# Designing a minibinder for a Proteus YnfC family lipoprotein

A tyrosine on one of the target's strands lies where the binder's opening loop and first helix meet. The target is a YnfC family lipoprotein from Proteus, and the binder is an 82-residue minibinder. Every structure and verdict here is computed rather than measured.

Target: MKTIIMVSVFVLNLFSVNAEAKSNYTFEELEQMIHDGNKIPDSKTPVLSKFYSFDSPFKECRKGADVVIENAKGMFPVVIDIDNEKEKHFKFRAAQLRDVFTLECVNDEQRVYNAEYK

Starting binder: NSNGGYQRFKSPMEFKEHLEELLKELQELYEKFIREKEEVIAEGDSPENRELIEEYTDTIISTYENIPITKALIQMVEETTN

Co-folded model of the target and the binder:
């Protein structure tokens, strides 16, 4: 029996290979949802082992967010959820086929995490 | 099945070092899963093998999608810390 897939998912705990992904969205479906209403399907609560953070001044985090968005736009639909410089809060999501990538700047902290669609 | 806490890094550079290790692991796993899927295909058609092929395909897709995101994060650290 080949149970290797379960072990491999465990080893990749930073951005876990999504062994329990339940939805099979297409790129076109996700792109249309964002185009029609600037939204993507709801996601579950992120697993803590797939949540990373570090201290980063908001200005540098916000600049970094633009770098990731620019690199992701050609491969994944992107939605900006929060863009509030006054409150030092920026959040975007990139819609992958099985889960959602999130990068968030909260004050002087950058947070990066994945979550499965509901 | 993962259970742990989130990973807090002391610096963007520490995060980048981790991402570089992760990228190497993702690339190796991607190639490994493709080879293993091909081996199951070569064994012949069966209900058990169709289920394995679907499981490998799902895992390959997830691995593939994580590679460009990991590269984008590495580039982010490089561009924001220099």
């Amino acid at each position: 029996m080949k149970t290797i897939i379960m072990v491999s998912v465990f080893v990749l705990n930073l951005f876990s290979v999504n062994a329990e992904a339940k939805s099979n969205y297409t790129f076109e479906e996700l792109e249309q949802m964002i185009h029609d209403g600037n939204k993507i399907p709801d996601s579950k609560t992120p697993v803590l082992s797939k949540f990373y953070s570090f201290d980063s001044p908001f200005k540098e985090c916000r600049k970094g967010a633009d770098v990731v968005i620019e690199n992701a736009k050609g491969m994944f639909p992107v939605v900006i959820d929060i863009d509030n410089e006054k409150e030092k809060h920026f959040k975007f999501r990139a819609a992958q086929l099985r889960d959602v990538f999130t990068l968030e700047c909260v004050n002087d902290e950058q947070r990066v995490y994945n979550a499965e669609y509901k | 099945n993962s259970n742990g806490g989130y990973q807090r890094f002391k610096s963007p550079m520490e995060f980048k070092e981790h991402l570089e290790e992760l990228l190497k692991e993702l690339q190796e796993l991607y190639e490994k899963f493709i080879r293993e899927k091909e081996e199951v295909i070569a064994e012949g058609d069966s209900p058990e093998n169709r289920e394995l092929i679907e499981e490998y395909t799902d895992t390959i897709i997830s691995t593939y999608e994580n590679i460009p995101i990991t590269k984008a994060l590495i580039q982010m650290v490089e561009e924001t810390t220099n």

Each candidate makes a few swaps in the reference, the best design so far. Swaps are discarded unless the candidate becomes the new reference. Residues are the binder's unless marked as the target's.

## 1. Y6H+F15M+L52V

Loop residue Y6 rests on target F51, F15 in the first helix lies against target Y52 and F54, and L52 has no steady partner. What are these swaps likely to do to binding?

Result: They are predicted to diminish it. The binder shifts, and H6 keeps target F51 while adding a hydrogen bond to target S53. M15 loses target Y52, which may be the larger effect.

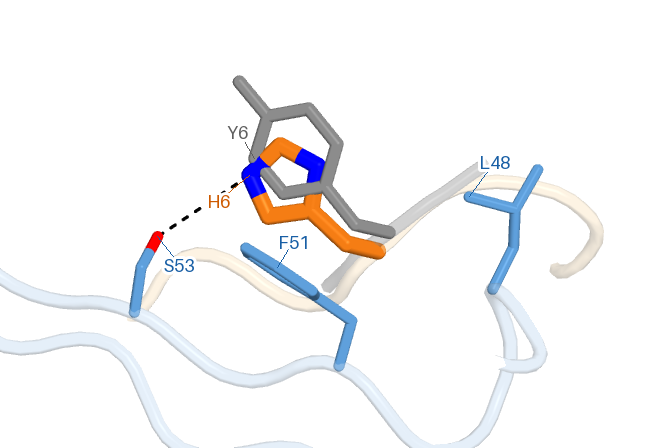
Y6H beside target L48, F51 and S53, with the old side chain gray, the new one orange and target residues blue. In every panel, a dashed line is a polar contact in that particular model; only those that persist from model to model count as bonds in the text.

## 2. S2Y+Y6L+M76V

S2 is free, Y6 meets target F51, and M76 in the second helix nestles among target G64, V67, V68 and Q110. Do these swaps reduce affinity?

Result: Yes, predicted affinity falls sharply, and the binder cannot be placed reliably. Losing the ring at 6 or the reach at 76 could be responsible.

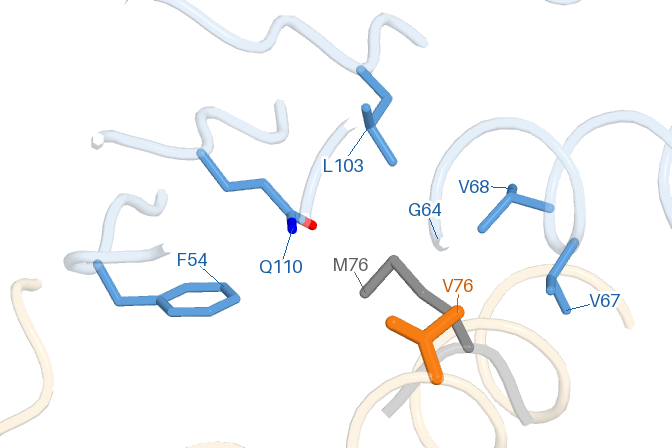
M76V near target G64, V67, V68 and Q110.

## 3. L22G+E36Q

In the first helix, L22 leans on target L14 and F15, while E36 grazes target I4. Could this pair boost binding?

Result: No, predicted binding stays about level. The binder repositions and neither new residue holds a contact, suggesting that the leucine's contacts are dispensable.

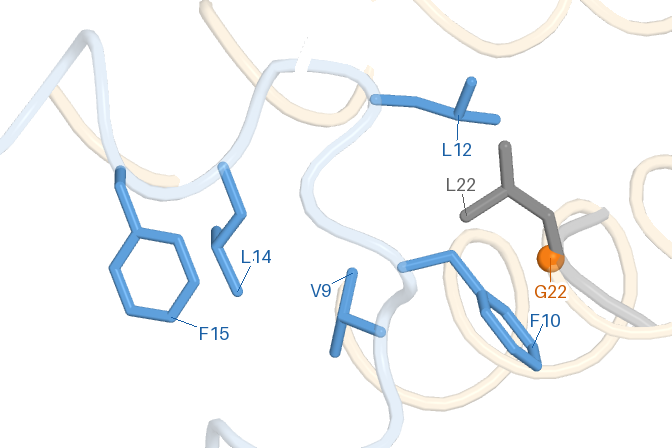
L22G near target L12, L14 and F15.

## 4. Q7M+E65H+L73W

Q7 touches target Y52 and pairs its backbone with target F51 and S53. E65 lies against target F76, Q96 and L97, hydrogen bonding to the latter two. L73 meets target F15, F101 and V112. Would you call this change favourable?

Result: No, it is computed to be strongly unfavourable, with no trustworthy placement. Tryptophan may crowd the space at 73, though any of the swaps could contribute.

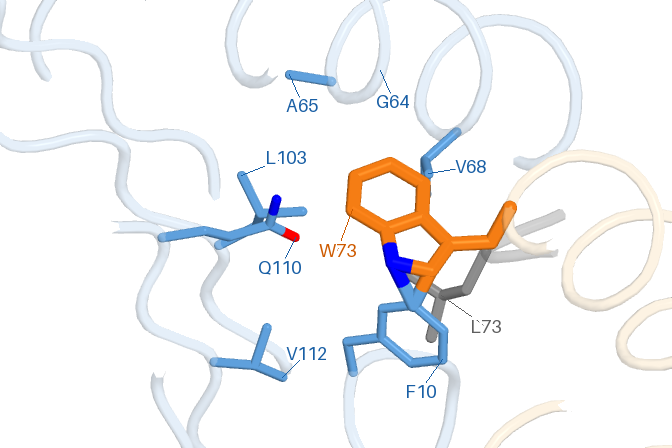
L73W near target V68, L103 and V112.

## 5. L19M+A72D

L19 brushes target F15, and A72 sits against target V68 and N71. Can this candidate out-bind the reference?

Result: No, they roughly tie in the prediction. With the binder shifted, M19 reaches target Y52, and D72 hydrogen bonds to target N71 but leaves target V68. L29 gains target V11 and M76 loses target V67, so gains and losses may cancel.

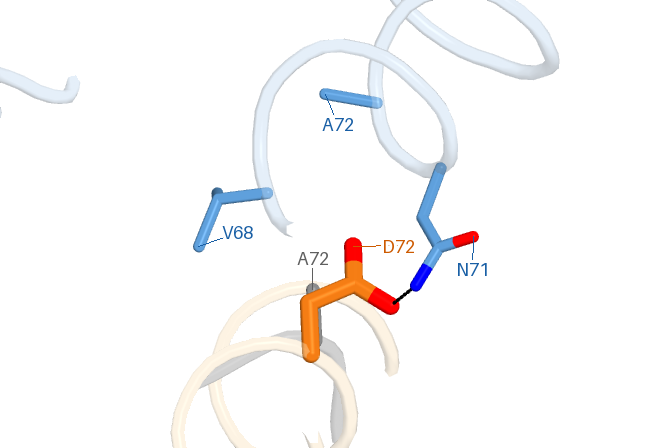
A72D beside target V68, N71 and A72.

## 6. D58S+A72K

D58 forms a salt bridge with target R98, and A72 faces target V68 and N71. Do these swaps hurt binding?

Result: Yes, predicted binding suffers badly, and no dependable complex emerges. Serine cannot supply the charge for that bridge, and lysine may be too long for alanine's place.

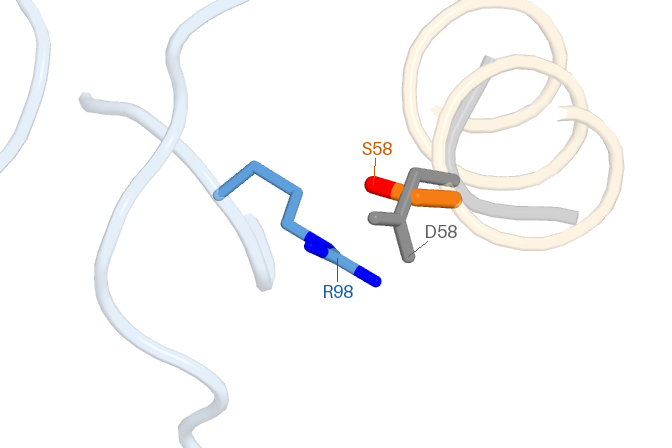
D58S beside target R98, with the candidate laid onto the earlier design's pose.

## 7. L26S+E36D+E65F

L26 touches target L12, E36 skims target I4, and E65 hydrogen bonds to target Q96 and L97. How is binding likely to respond?

Result: It is expected to weaken. S26 and D36 hold no contacts. In a shifted complex, F65 meets target F27, M75, F76 and L97, while P68 loses target F76. The ring's packing may not repay the lost hydrogen bonds and leucine contact.

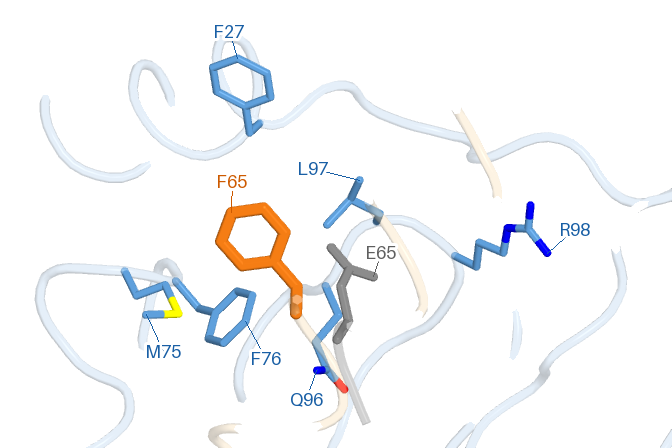
E65F among target F27, M75, F76, Q96 and L97.

## 8. Y6M+F9Y+T80W

Y6 covers target F51, F9 touches target Y52 and pairs its backbone with target S53, and T80 meets target K63. Does this set lower affinity?

Result: Yes, modelled affinity drops steeply and the binder's position becomes uncertain. The missing ring at 6, added hydroxyl at 9 and bulk at 80 are all possible causes.

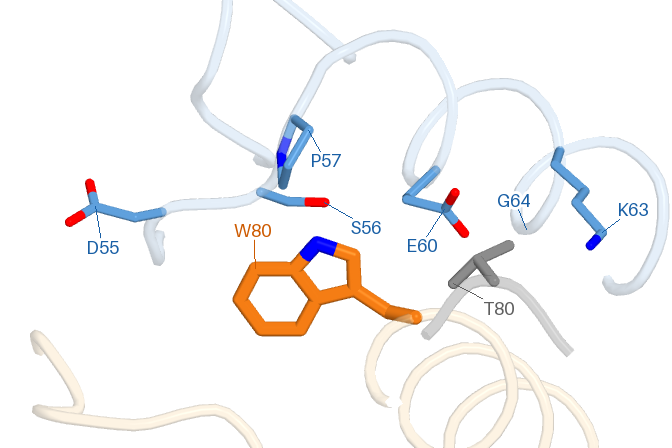
T80W near target E60, K63 and G64.

## 9. P12R+F15S+T59W

P12 and F15 share target F54, F15 also touches target Y52, and T59 just reaches target V17. Could these swaps strengthen binding?

Result: No, predicted binding is far weaker, without a credible arrangement. Polar side chains at 12 and 15 probably suit this aromatic patch poorly.

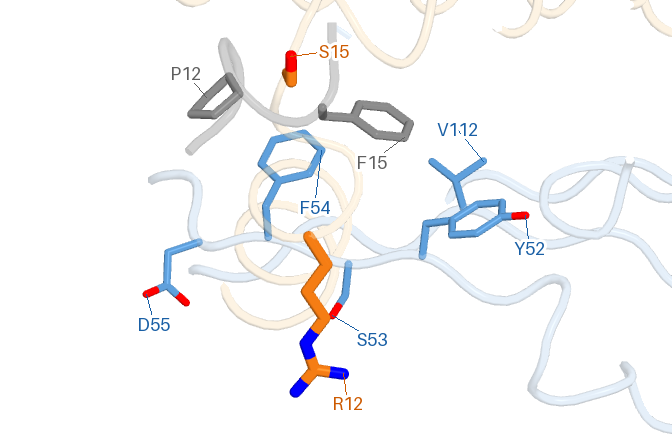
P12R and F15S near target Y52 and F54, with the candidate laid onto the earlier design's pose.

## 10. Q7D+E79L

Q7 runs along target F51, Y52 and S53, and E79 rests against target V67. Is this a favourable change?

Result: No, the prediction is unfavourable. The binder moves, yet both positions keep their partners, so the contacts leave the decline unexplained.

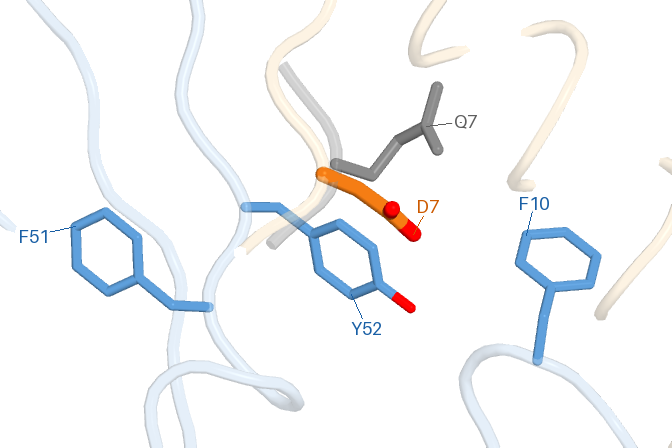
Q7D beside target F51 and Y52.

## 11. L29F+F33S+L73W

L29 touches target L12, F33 has no lasting partner, and L73 meets target F15, F101 and V112. Can this candidate beat the reference?

Result: No, it is predicted to fall far short, with no reliable docking. Both candidates containing L73W fare this way, which casts suspicion on tryptophan's size without isolating it.

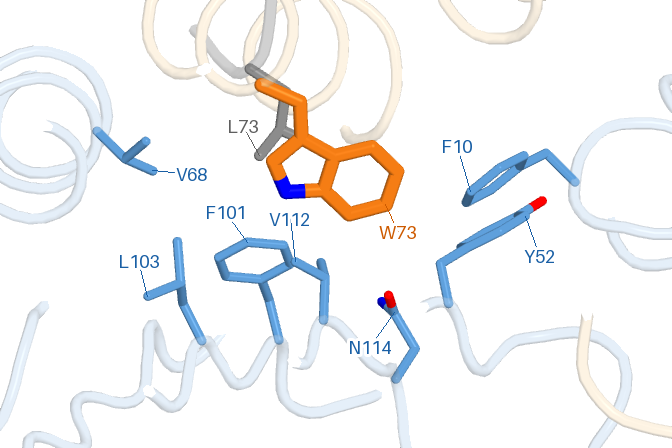
L73W near target V68, F101, L103 and V112.

## 12. H18F+F33L

Both sit in the first helix, where H18 touches target L14 and F33 holds no target contact. Does this pair hurt binding?

Result: No, it helps in the prediction, and this becomes the reference. F18 lies against target Y52, plausibly extending the aromatic cluster there. L33 remains unengaged, while L29 gains target V11 and Y56 gains target I4. The swaps' separate contributions are unknown.

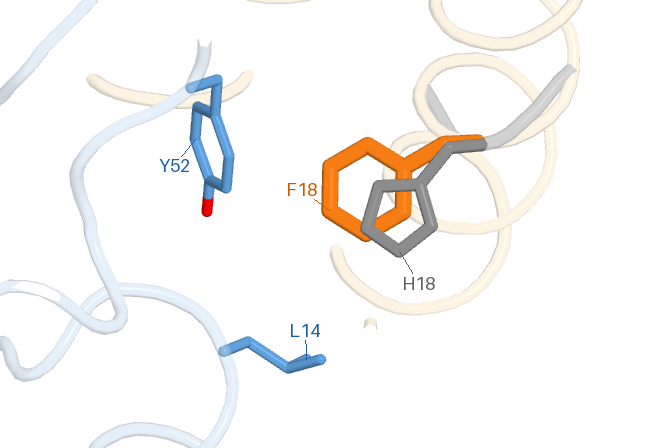
H18F beside target L14 and Y52.

## 13. F15V+T80K

F15 now touches target Y52, F54 and V112, and T80 meets target K63. What should these swaps do to binding?

Result: They are predicted to diminish it greatly. The binder shifts, V15 loses target V112, and K80 trades target K63 for a hydrogen bond to target S56. P12 also leaves target F54. Every replacement of F15 has accompanied a decline, suggesting that its large ring matters.

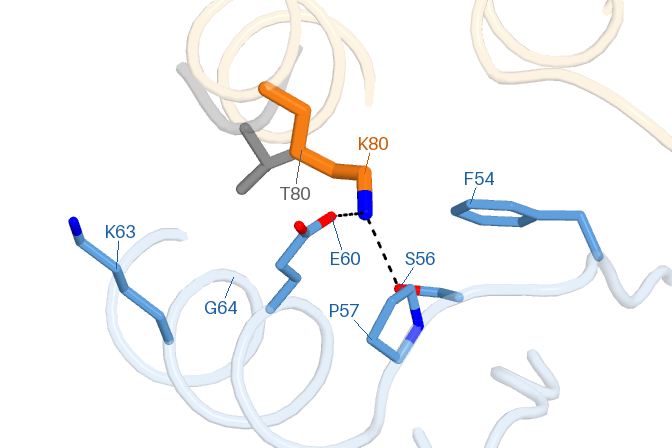
T80K near target S56, E60 and K63.

## 14. S2N+Y30E+N66K

S2 and Y30 have no steady partners, and N66 in the second helix grazes target Q96. Do these swaps reduce affinity?

Result: No, computed affinity rises, and this candidate takes over as the reference. K66 touches target F15, hydrogen bonds to target Q96 and forms a salt bridge with target D99. T59 gains a hydrogen bond to target R98. Since N2 and E30 stay unengaged, the lysine's reach and charge are the likeliest explanation, though untested alone.

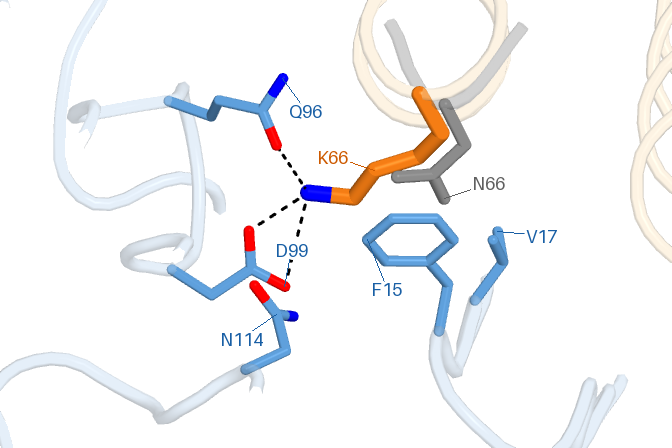
N66K beside target F15, Q96 and D99.

## 15. P68V+I69M

In the second helix, P68 rests on target M75 and F76, and I69 on target F76 and F101. Could this pair boost binding?

Result: Yes, predicted binding improves, giving a new reference. Both positions keep their partners, and M69 also reaches target A72. The salt bridge to target R98 passes from D58 to E55. Removing proline may steady the helix, while flexible methionine may fill the hydrophobic surface better.

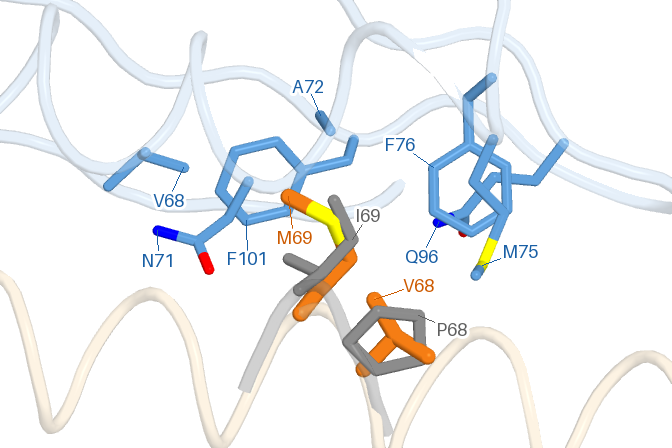
I69M and P68V against target A72, M75, F76 and F101.

## 16. F9T+L52Q+E79F

F9 engages target Y52 and S53, L52 brushes target M1 and I5, and E79 touches target V67. Would this set be favourable?

Result: No, it is modelled as unfavourable. T9 keeps the backbone bond but loses target Y52, Q52 grazes target V7, and F79 stays on target V67. The E55 salt bridge also disappears. Thinner packing around the target's tyrosine may be part of the cost.

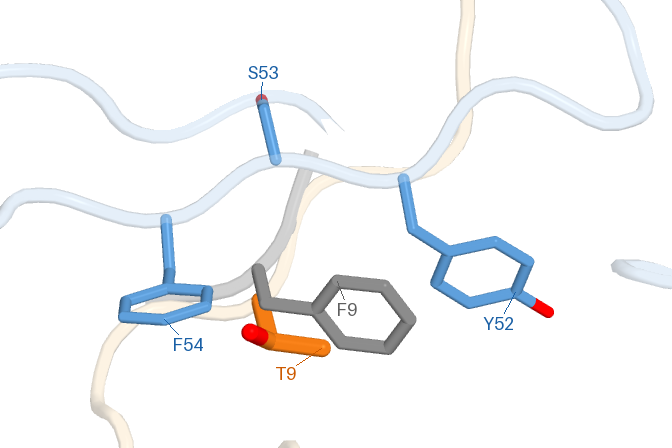
F9T beside target Y52, S53 and F54.

## 17. Y6F+Q7V

Y6 touches target L48 and F51. Q7 meets target Y52, hydrogen bonds to target S49 and pairs with the backbone of target F51 and S53. Can this candidate out-bind the reference?

Result: No, the prediction is about a tie. F6 keeps its partners, and V7 preserves the backbone pairing while simply resting against target S49. Neither the hydroxyl at 6 nor the amide at 7 appears essential.

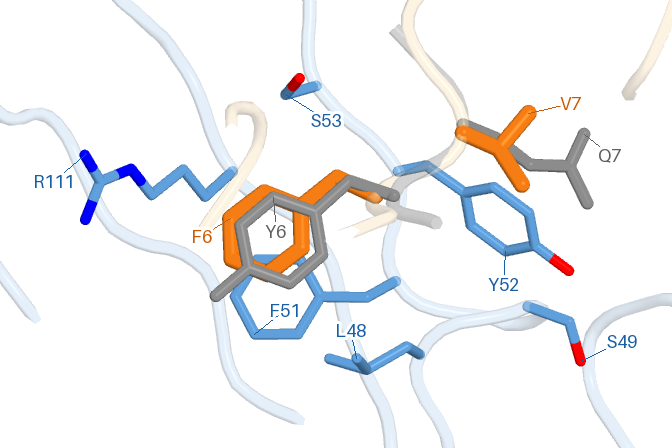
Q7V and Y6F along target L48, S49, F51, Y52 and S53.

## 18. G4W+M76Q

G4 skims target L48, and M76 sits among target G64, V67, V68 and Q110. Do these swaps hurt binding?

Result: No, predicted binding is essentially unchanged, although the binder moves. W4 finds no partner. Q76 keeps methionine's neighbours and hydrogen bonds to target Q110, so a side chain of similar length seems to suffice.

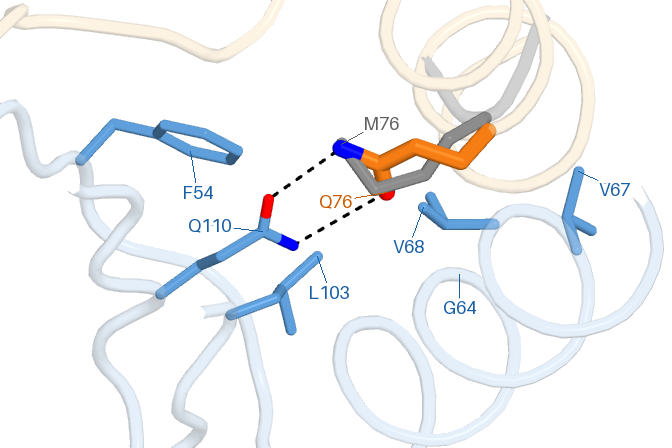
M76Q among target G64, V67, V68 and Q110.

## 19. A72F+M76N

A72 touches target V68 and N71, and M76 spans target G64, V67, V68 and Q110. What is this pair likely to do to binding?

Result: It is predicted to diminish it. As the binder shifts, F72 leaves target V68 and meets target A72, which M69 loses. N76 hydrogen bonds to the backbone of target G64 but misses target V67 and Q110. Too much bulk at 72 or too little reach at 76 could explain this.

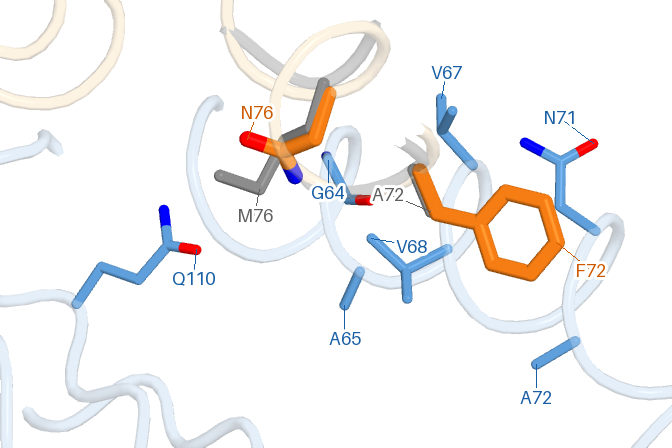
M76N and A72F near target G64, V68, N71 and A72.

## What this target wants

The best design is candidate 15, which carries S2N+H18F+Y30E+F33L+N66K+P68V+I69M. Its predicted binding is far better than the start's, and its interface is modelled with confidence.

Final binder: NNNGGYQRFKSPMEFKEFLEELLKELQELEEKLIREKEEVIAEGDSPENRELIEEYTDTIISTYEKIVMTKALIQMVEETTN

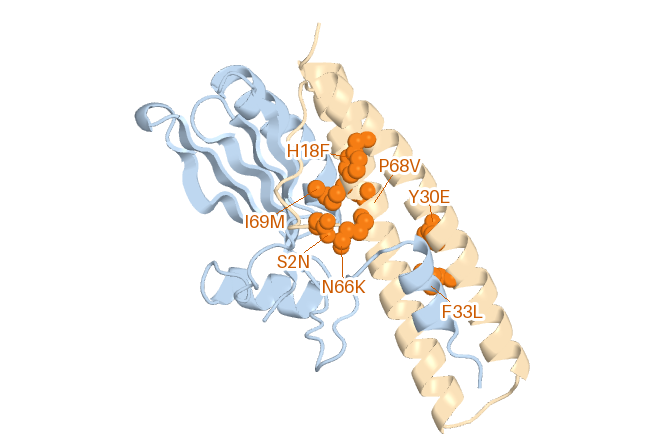
The final complex, with the target pale blue, the binder pale orange and side chains that differ from the start as orange spheres.

Because swaps always came in groups, advice on single positions is inference. Along the target's strand, the predictions favor backbone pairing through positions 7 and 9, tyrosine or phenylalanine at 6, and phenylalanines at 9, 15 and 18 around target Y52. R8, never varied, forms salt bridges with target D55 and E109.

On the second helix, they favor hydrophobic V68, M69 and L73 across target M75, F76, F101 and V112. Position 72 suits a small residue, and 76 a long, slender one such as methionine or glutamine. Polar contacts complete the site: E55 with target R98, E65 with the backbone of target L97, and K66 with target Q96 and D99.

The predictions discourage smaller side chains at 15 or 76, rings at 65, tryptophan at 73, hydrophobic replacements for E79, and large residues at 72 or 80.